The starting design is a 78-residue helical minibinder that lies across several loops of its target, a putative Fe-Mo cluster-binding NifX family protein from Bacteroidota. All structures and effects described here come from a prediction model, and real binding may differ.

Target sequence: MRKIAIPTEGGILSTHFGHCKHFTLIEVKNDSIGNEIVVEAPPHEPGLLPKWLAERGVTEIISGGIGQKAINLFKSNNIIIHAGAPNKPAIELVRDLIDKRLMTGTNACDH

Starting binder sequence: QSAEELMRRRFKSVEEMFDYLLDEGIDLAIERGVTDPYTALLYVEEYLFYQNSEVEEYYDNAPGIKEYVMEKIKRRLQ

In silico complex, binder last:
């Protein structure tokens, strides 16, 4: 089972990852979208976010821009990161990911 | 458009974006009750790294930026 976290503002992928107030968590089983919940983001504390997500069973994250050191923190907590995603509703991003059509320009040169 | 591109377009330069995000990072450390400048730096650095690769690269490479960041932290914690 996959559990995908998306930092969101009003249900839309946040343009401001570091200051978003919510995560939308979406369960995916056998490429079928299941449960969707919106949760408050944790406090901003060093090292907290990847552990907080992992404790909630998160296996993957869809994000906009993000630094390489932050990507490495997620990887060290066994969270797959899909960076550089478009500013779209969380459910659409997850559908795009399942269908292998999510544009995840993780390299700034790959617009 | 990517969310990263939308965020970047809010600013005239990487320097302007960096200063905005630096102030936000310091605000967050203060909200958490941090009073030690070196502890605040940990909060600020991680916050900046969560933003995007341009901000991270600027912090890693701009001349004097680490000293500038620490000085700003100390001023804000007074």
């Amino acid at each position: 089972m996959r559990k995908i976290a998306i930092p969101t503002e009003g249900g839309i992928l946040s343009t401001h990852f570091g200051h978003c107030k919510h995560f939308t968590l979406i369960e995916v089983k056998n490429d079928s979208i299941g449960n969707e919940i919106v949760v408050e983001a944790p406090p901003h504390e060093p090292g907290l976010l990847p552990k907080w997500l992992a404790e909630r069973g998160v296996t993957e994250i869809i994000s906009g821009g993000i630094g390489q050191k932050a990507i490495n923190l997620f990887k060290s907590n066994n969270i797959i990161i899909h960076a550089g995603a478009p500013n779209k509703p969380a459910i659409e991003l997850v559908r795009d990911l399942i269908d292998k059509r999510l544009m995840t320009g993780t390299n700034a040169c790959d617009h | 458009q990517s969310a990263e591109e939308l965020m970047r377009r809010r600013f005239k330069s990487v320097e302007e974006m960096f200063d905005y995000l630096l102030d936000e990072g310091i605000d967050l450390a203060i909200e958490r009750g941090v009073t030690d400048p070196y502890t605040a730096l940990l909060y600020v650095e991680e916050y900046l790294f969560y933003q995007n690769s341009e901000v991270e690269e600027y912090y890693d490479n701009a001349p004097g930026i680490k000293e500038y960041v620490m000085e700003k932290i100390k001023r804000r914690l007074q």

The binder's first helix rests near target Thr15 and Asn87, and its second runs past target His16 and His44. Its third helix contacts the target's Pro46 loop and places Tyr50 among target Phe17, Leu49, Ala70 and Phe74. The fourth meets the target's Gly67 to Lys69 segment. Each variant is built on, and compared with, the best design so far, called the working design.

Y50A/E56M changes binder Tyr50, in its hydrophobic pocket, and Glu56, which hydrogen-bonds to the backbone of target Gln68 and Lys69 and forms a salt bridge with Lys69. The pair is predicted to be strongly deleterious, and no reliable binding pose emerges. Alanine probably leaves the pocket empty and methionine cannot replace the carboxylate, though the two effects cannot be separated.

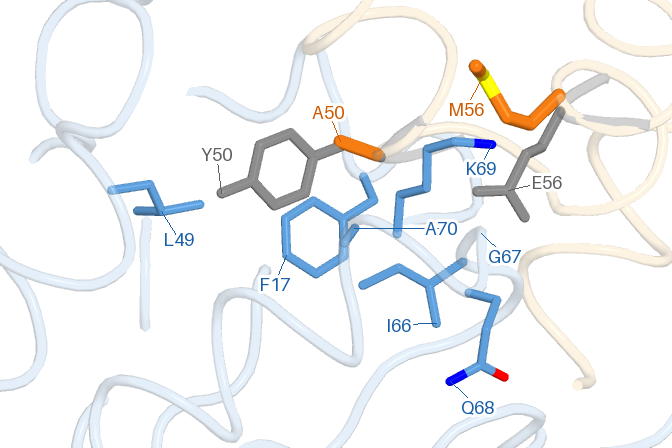
Y50A/E56M is overlaid on the earlier pose near target Phe17, Leu49 and Lys69, with old side chains gray, new ones orange and target residues blue. These views use one predicted model apiece and draw its polar contacts as dashes; only those that persist from model to model count as bonds in the text.

Y47F removes the hydroxyl from binder Tyr47, which lies against target Gly18 and His44. It is predicted to be beneficial and enters the working design. Phe47 keeps Gly18 but loses His44, so the contacts do not explain the gain.

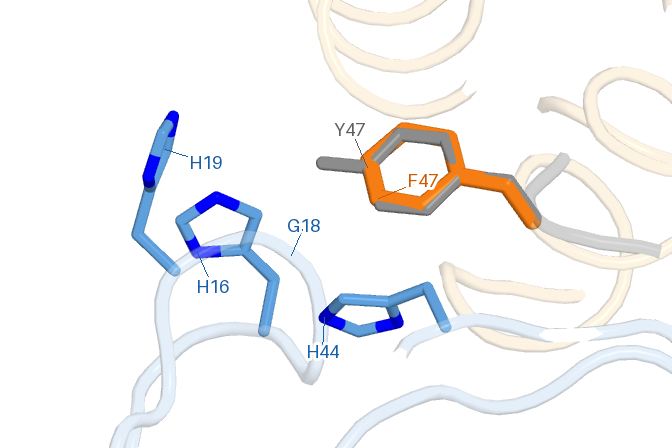
Y47F is shown with target His16, Gly18, His19 and His44.

L42E/E56D puts a charge at binder Leu42, which grazes target Pro46, and shortens Glu56 beside target Lys69. The predicted effect is deleterious. Glu42 remains peripheral, while Asp56 keeps the hydrogen bond to target Gln68 but loses the hydrogen bond and salt bridge to Lys69. Shorter reach may contribute, as may the new charge at 42.

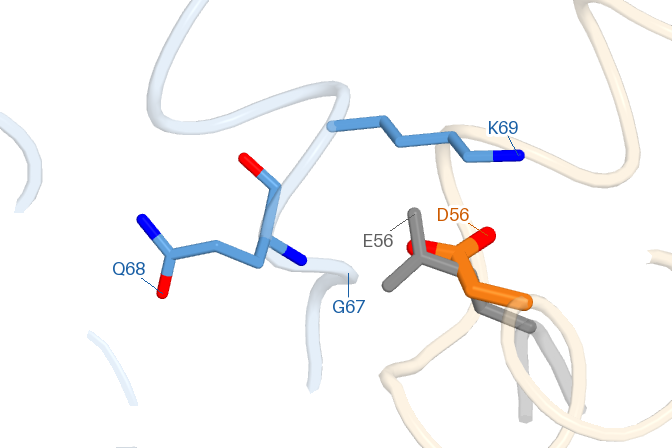
E56D is shown with target Gly67, Gln68 and Lys69.

E24D shortens binder Glu24, which in the working design rests on target His19. This is predicted to be deleterious. Asp24 still touches His19, and binder Met7 loses target Thr15. A small shift in seating is possible, but the local contacts offer no clear reason.

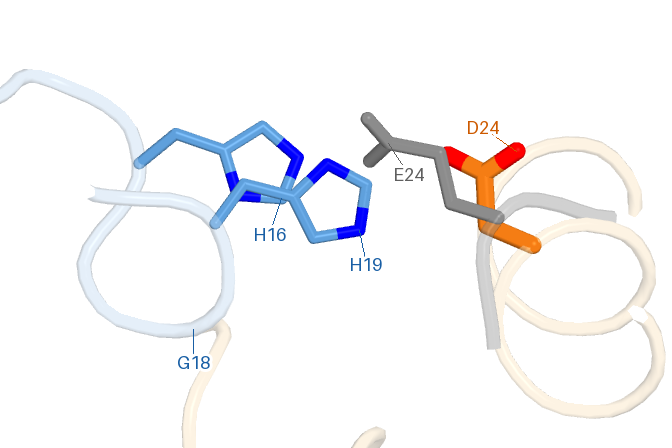
E24D is shown with target His16, Gly18 and His19.

Q1L/F47A alters binder Gln1, whose backbone bonds to target Asn87, and removes the ring lying on target Gly18. The variant is predicted to be neutral and is not kept. Leu1 retains the backbone bond, which needs no particular side chain. Ala47 makes no lasting contact, but binder Gln51 gains hydrogen bonds to target Thr15 and His16, perhaps compensating.

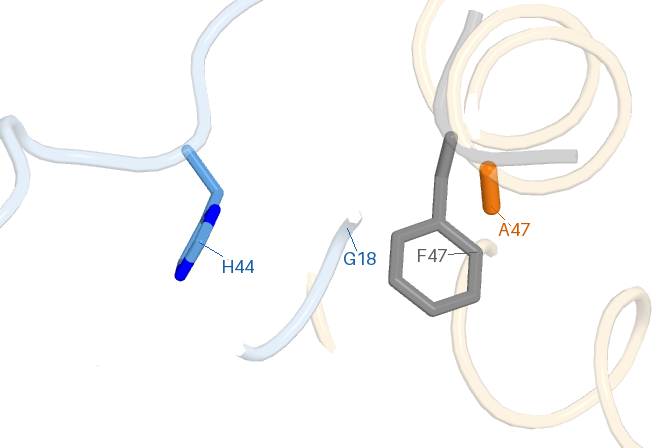
F47A is shown with target Gly18 and His44.

A3V/R10N/E46N/E56D again shortens binder Glu56 beside target Lys69 and changes three more sites. Ala3 nestles against target Leu13 and Asn87, and Arg10 brushes target His16. Glu46 touches target Pro46 and Leu73 and hydrogen-bonds to the Gly47 backbone. Together the mutations are predicted to be strongly deleterious, leaving the pose uncertain. Crowding at 3 and lost reach at 46 and 56 are all plausible causes.

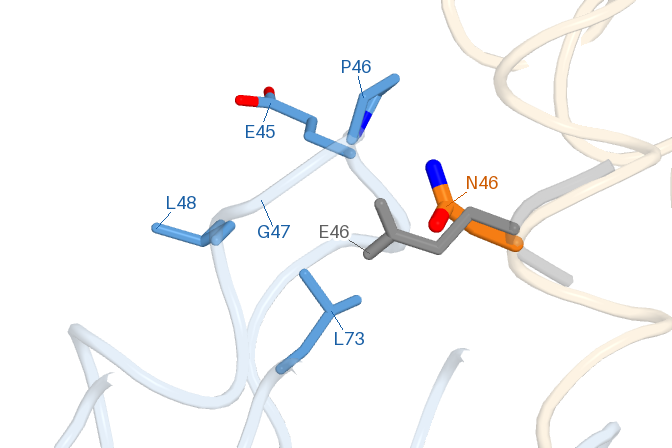
E46N is overlaid on the earlier pose near target Pro46, Gly47 and Leu73.

R32K/Y50W/Q51R/S53P enlarges the pocket residue, binder Tyr50, and replaces Arg32, which pairs with target Glu45. Binder Gln51 and Ser53 only skim the target around Ile66. The prediction is strongly deleterious. Trp50 keeps target Ala70 and Phe74 and reaches Pro50 and Leu73, but loses Phe17 and Leu49, suggesting that the larger ring sits differently. Lys32 also loses the salt bridge, Arg51 adds little, and Pro53 rests on target Gly65 and Ile66.

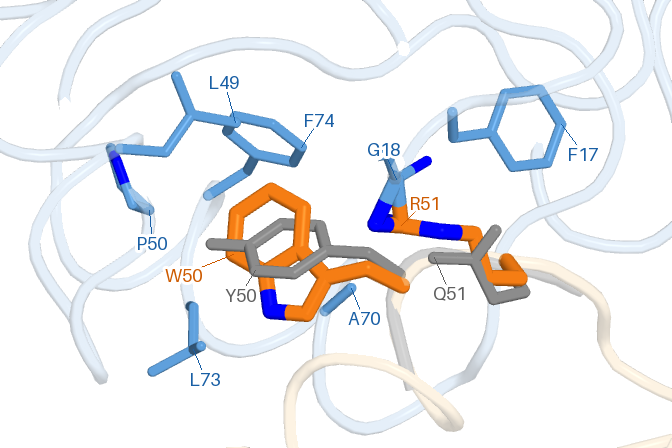
Y50W and Q51R are shown with target Phe17, Gly18, Leu49, Leu73 and Phe74.

A3S/Y50V adds a hydroxyl to binder Ala3, beside target Leu13, and shrinks Tyr50 in the Phe17 pocket. It is predicted to be strongly deleterious, and the model finds no dependable pose. Valine is hydrophobic but probably too short to span the pocket, although Ser3 may share the blame.

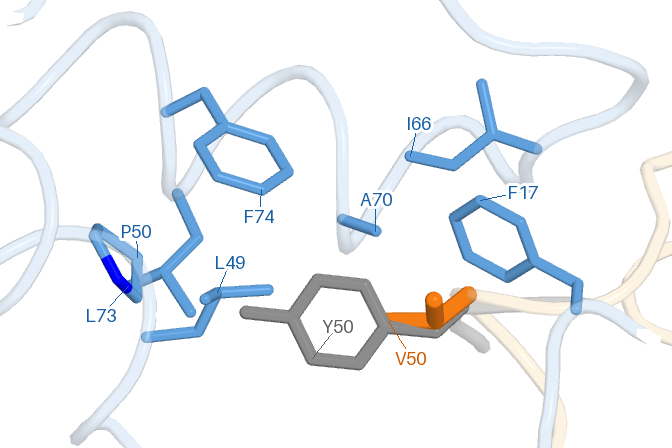
Y50V is overlaid on the earlier pose near target Phe17, Leu49, Ala70 and Phe74.

M7I/E46T introduces beta-branched residues at binder Met7, which contacts target Thr15 and His16, and at Glu46, beside the target's Pro46 loop. A strongly deleterious effect is predicted. Ile7 loses His16, and Thr46 keeps Pro46 but loses Leu73 and the Gly47 hydrogen bond. Both side chains seem to lack the necessary reach, and branching near the backbone also suits helices less well.

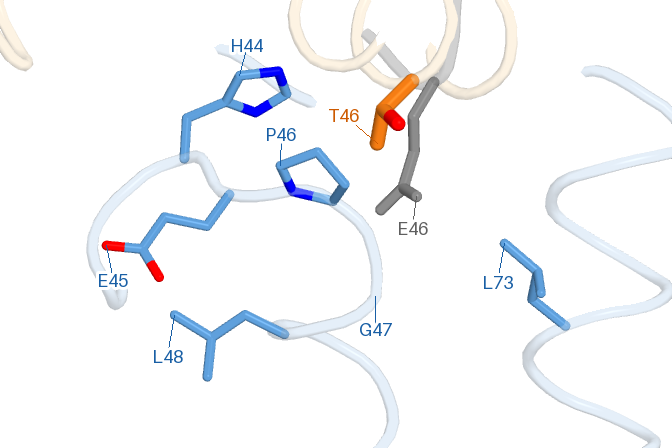
E46T is shown with target Pro46, Gly47 and Leu73.

F49S replaces binder Phe49, whose ring lies on target Lys69 and whose backbone bonds to Gly67. It is predicted to be neutral, so the working design stands. Ser49 keeps the backbone bond and trades the Lys69 contact for a hydrogen bond to the target's Ala70 backbone, apparently an even exchange.

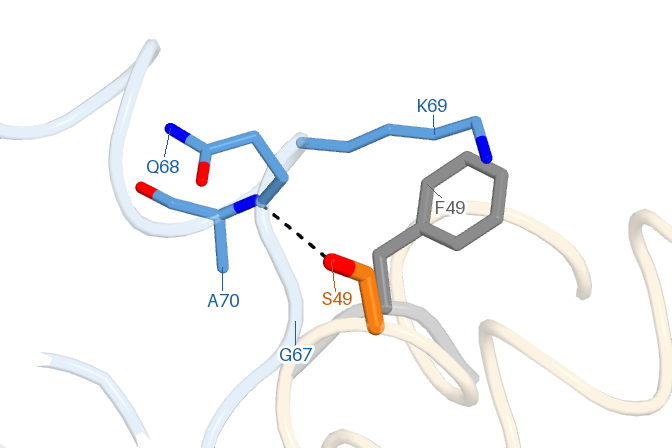
F49S is shown with target Gly67, Lys69 and Ala70.

S2T/M7L/L21F/F47Y restores tyrosine over target Gly18 and changes three other binder residues. Ser2 skims the target's Gly84 to Asn87 loop, Met7 contacts Thr15 and His16, and Leu21 just reaches His16. The set is predicted to be beneficial, and all four are carried forward. Thr2 stays peripheral, Leu7 keeps both contacts, Phe21 settles on His16 and Tyr47 regains His44. Fuller packing around His16 is a plausible reason, especially as tyrosine at 47 was earlier the poorer choice. The gain comes despite loss of the salt bridge between binder Glu56 and target Lys69.

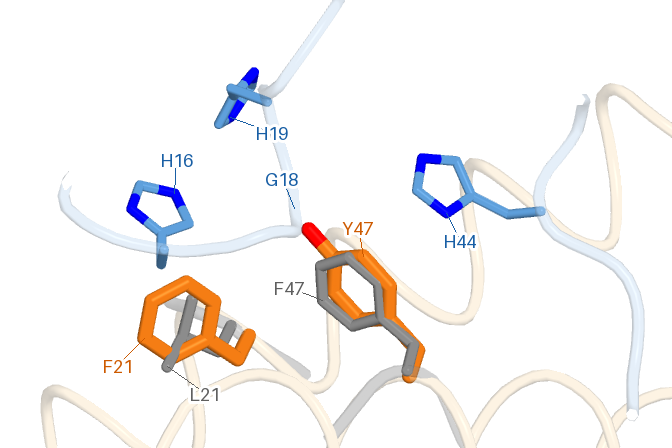
F47Y and L21F are shown with target His16, Gly18, His19 and His44.

A3L/E46I/Y50F/N52F places hydrophobic residues at four binder sites: Ala3 by target Leu13, Glu46 by Gly47, Tyr50 in the pocket and Asn52 on Gly65. This variant is predicted to be strongly deleterious and cannot be placed with confidence. Added bulk at 3 and 52 and loss of the hydrogen-bonding group at 46 could each contribute, so the result says little about the Tyr50 hydroxyl itself.

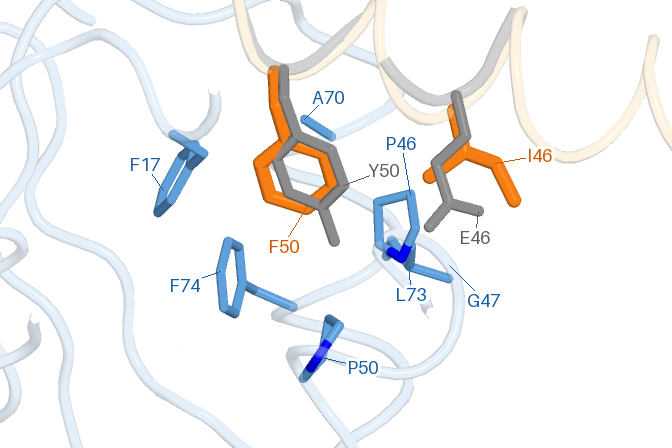
Y50F and E46I are shown with target Phe17, Pro46, Gly47, Leu73 and Phe74.

F49S/N52A shrinks binder Phe49, on target Lys69, and Asn52, on target Gly65. The pair is predicted to be beneficial and joins the working design. Ser49 hydrogen-bonds to the backbone of target Gly67 and Ala70 while still touching Lys69, and Ala52 only grazes the loop. Since F49S alone was neutral in an earlier background, the smaller residue at 52 may be letting the serine sit closer.

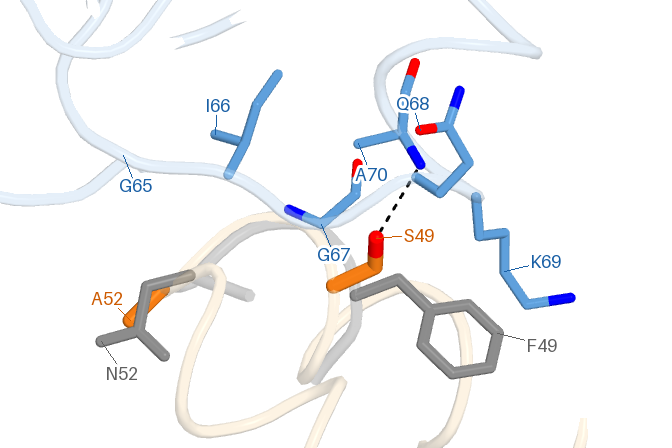
F49S/N52A is shown with target Gly65, Ile66, Gly67, Lys69 and Ala70.

L6Y/A52L enlarges binder Leu6, which touches target Asn87, and Ala52, at the edge of the Gly65 loop. It is predicted to be strongly deleterious. Tyr6 contacts target Thr15 instead and Leu52 meets Gly65, while binder Ala3 and Gln51 lose hydrogen bonds to the backbone of target Ala85 and Gly18. The extra bulk probably nudges the binder out of register.

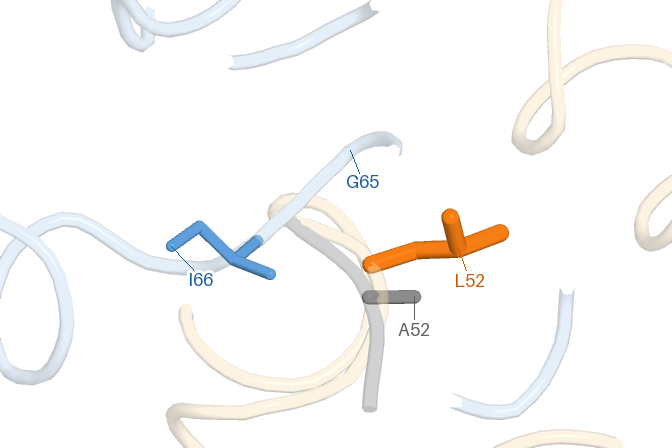
A52L is shown with target Gly65 and Ile66.

E24Y/E45Q changes binder Glu24, which now hydrogen-bonds to target His19, and binder Glu45, which lightly touches target Lys69. The predicted outcome is deleterious. Tyr24 lies on His19 without the hydrogen bond, and Gln45 stays marginal. Losing that bond may matter, as may removing a negative charge near the lysine.

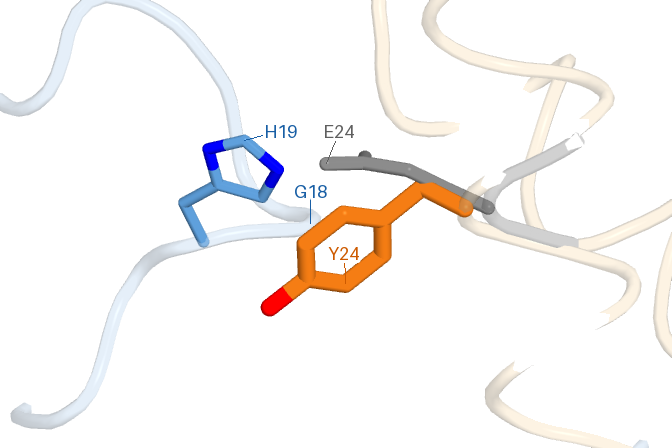
E24Y is shown with target Gly18 and His19.

L6V/S53A trims binder Leu6, on target Asn87, and Ser53, which skims target Gly65 to Gly67. The pair is predicted to be beneficial and is kept. Val6 touches both target Thr15 and Asn87, binder Ala3 regains Asn87, and Ala53 remains a light contact. Valine may let the first helix sit more snugly, and alanine may stabilize the fourth.

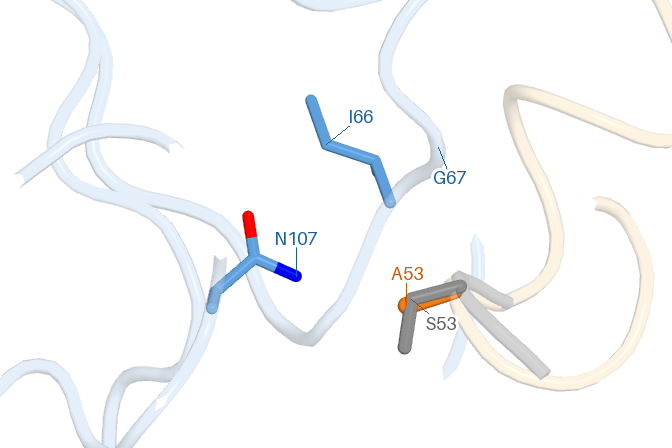
S53A is shown with target Ile66, Gly67 and Asn107.

This variant is the best overall, with a confidently modelled interface and a large predicted improvement over the start. It carries S2T/L6V/M7L/L21F/F49S/N52A/S53A, with position 47 back at tyrosine.

Final binder sequence: QTAEEVLRRRFKSVEEMFDYFLDEGIDLAIERGVTDPYTALLYVEEYLSYQAAEVEEYYDNAPGIKEYVMEKIKRRLQ

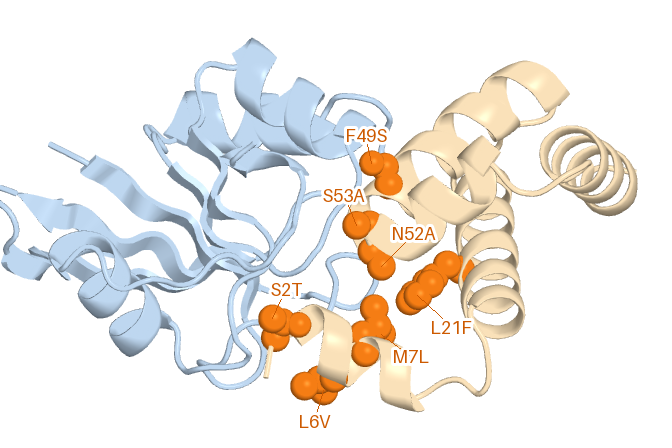
The final complex is shown with the target pale blue, the binder pale orange and side chains that differ from the start as orange spheres.

The predictions favor tyrosine at binder position 50, filling the hydrophobic pocket of target Phe17, Leu49, Ala70, Leu73 and Phe74. Around it they favor glutamates at 46 and 56, long enough to hydrogen-bond to the target backbone, and another at 24 for target His19. Every variant that replaced one of these four fared worse, although only position 24 was changed alone. Binder Arg32 pairs with target Glu45, and Leu7 and Phe21 provide packing against target His16.

Where the binder approaches the target's loops closely, the predictions favor small side chains: Ala3 and Val6 near target Asn87, and Ser49, Ala52 and Ala53 along target Gly65 to Ala70. Positions 1 and 47 appear more tolerant. The changes to avoid, on this modelled evidence, are resizing the pocket residue, shortening the interface glutamates and adding bulk at 3, 6 or 52.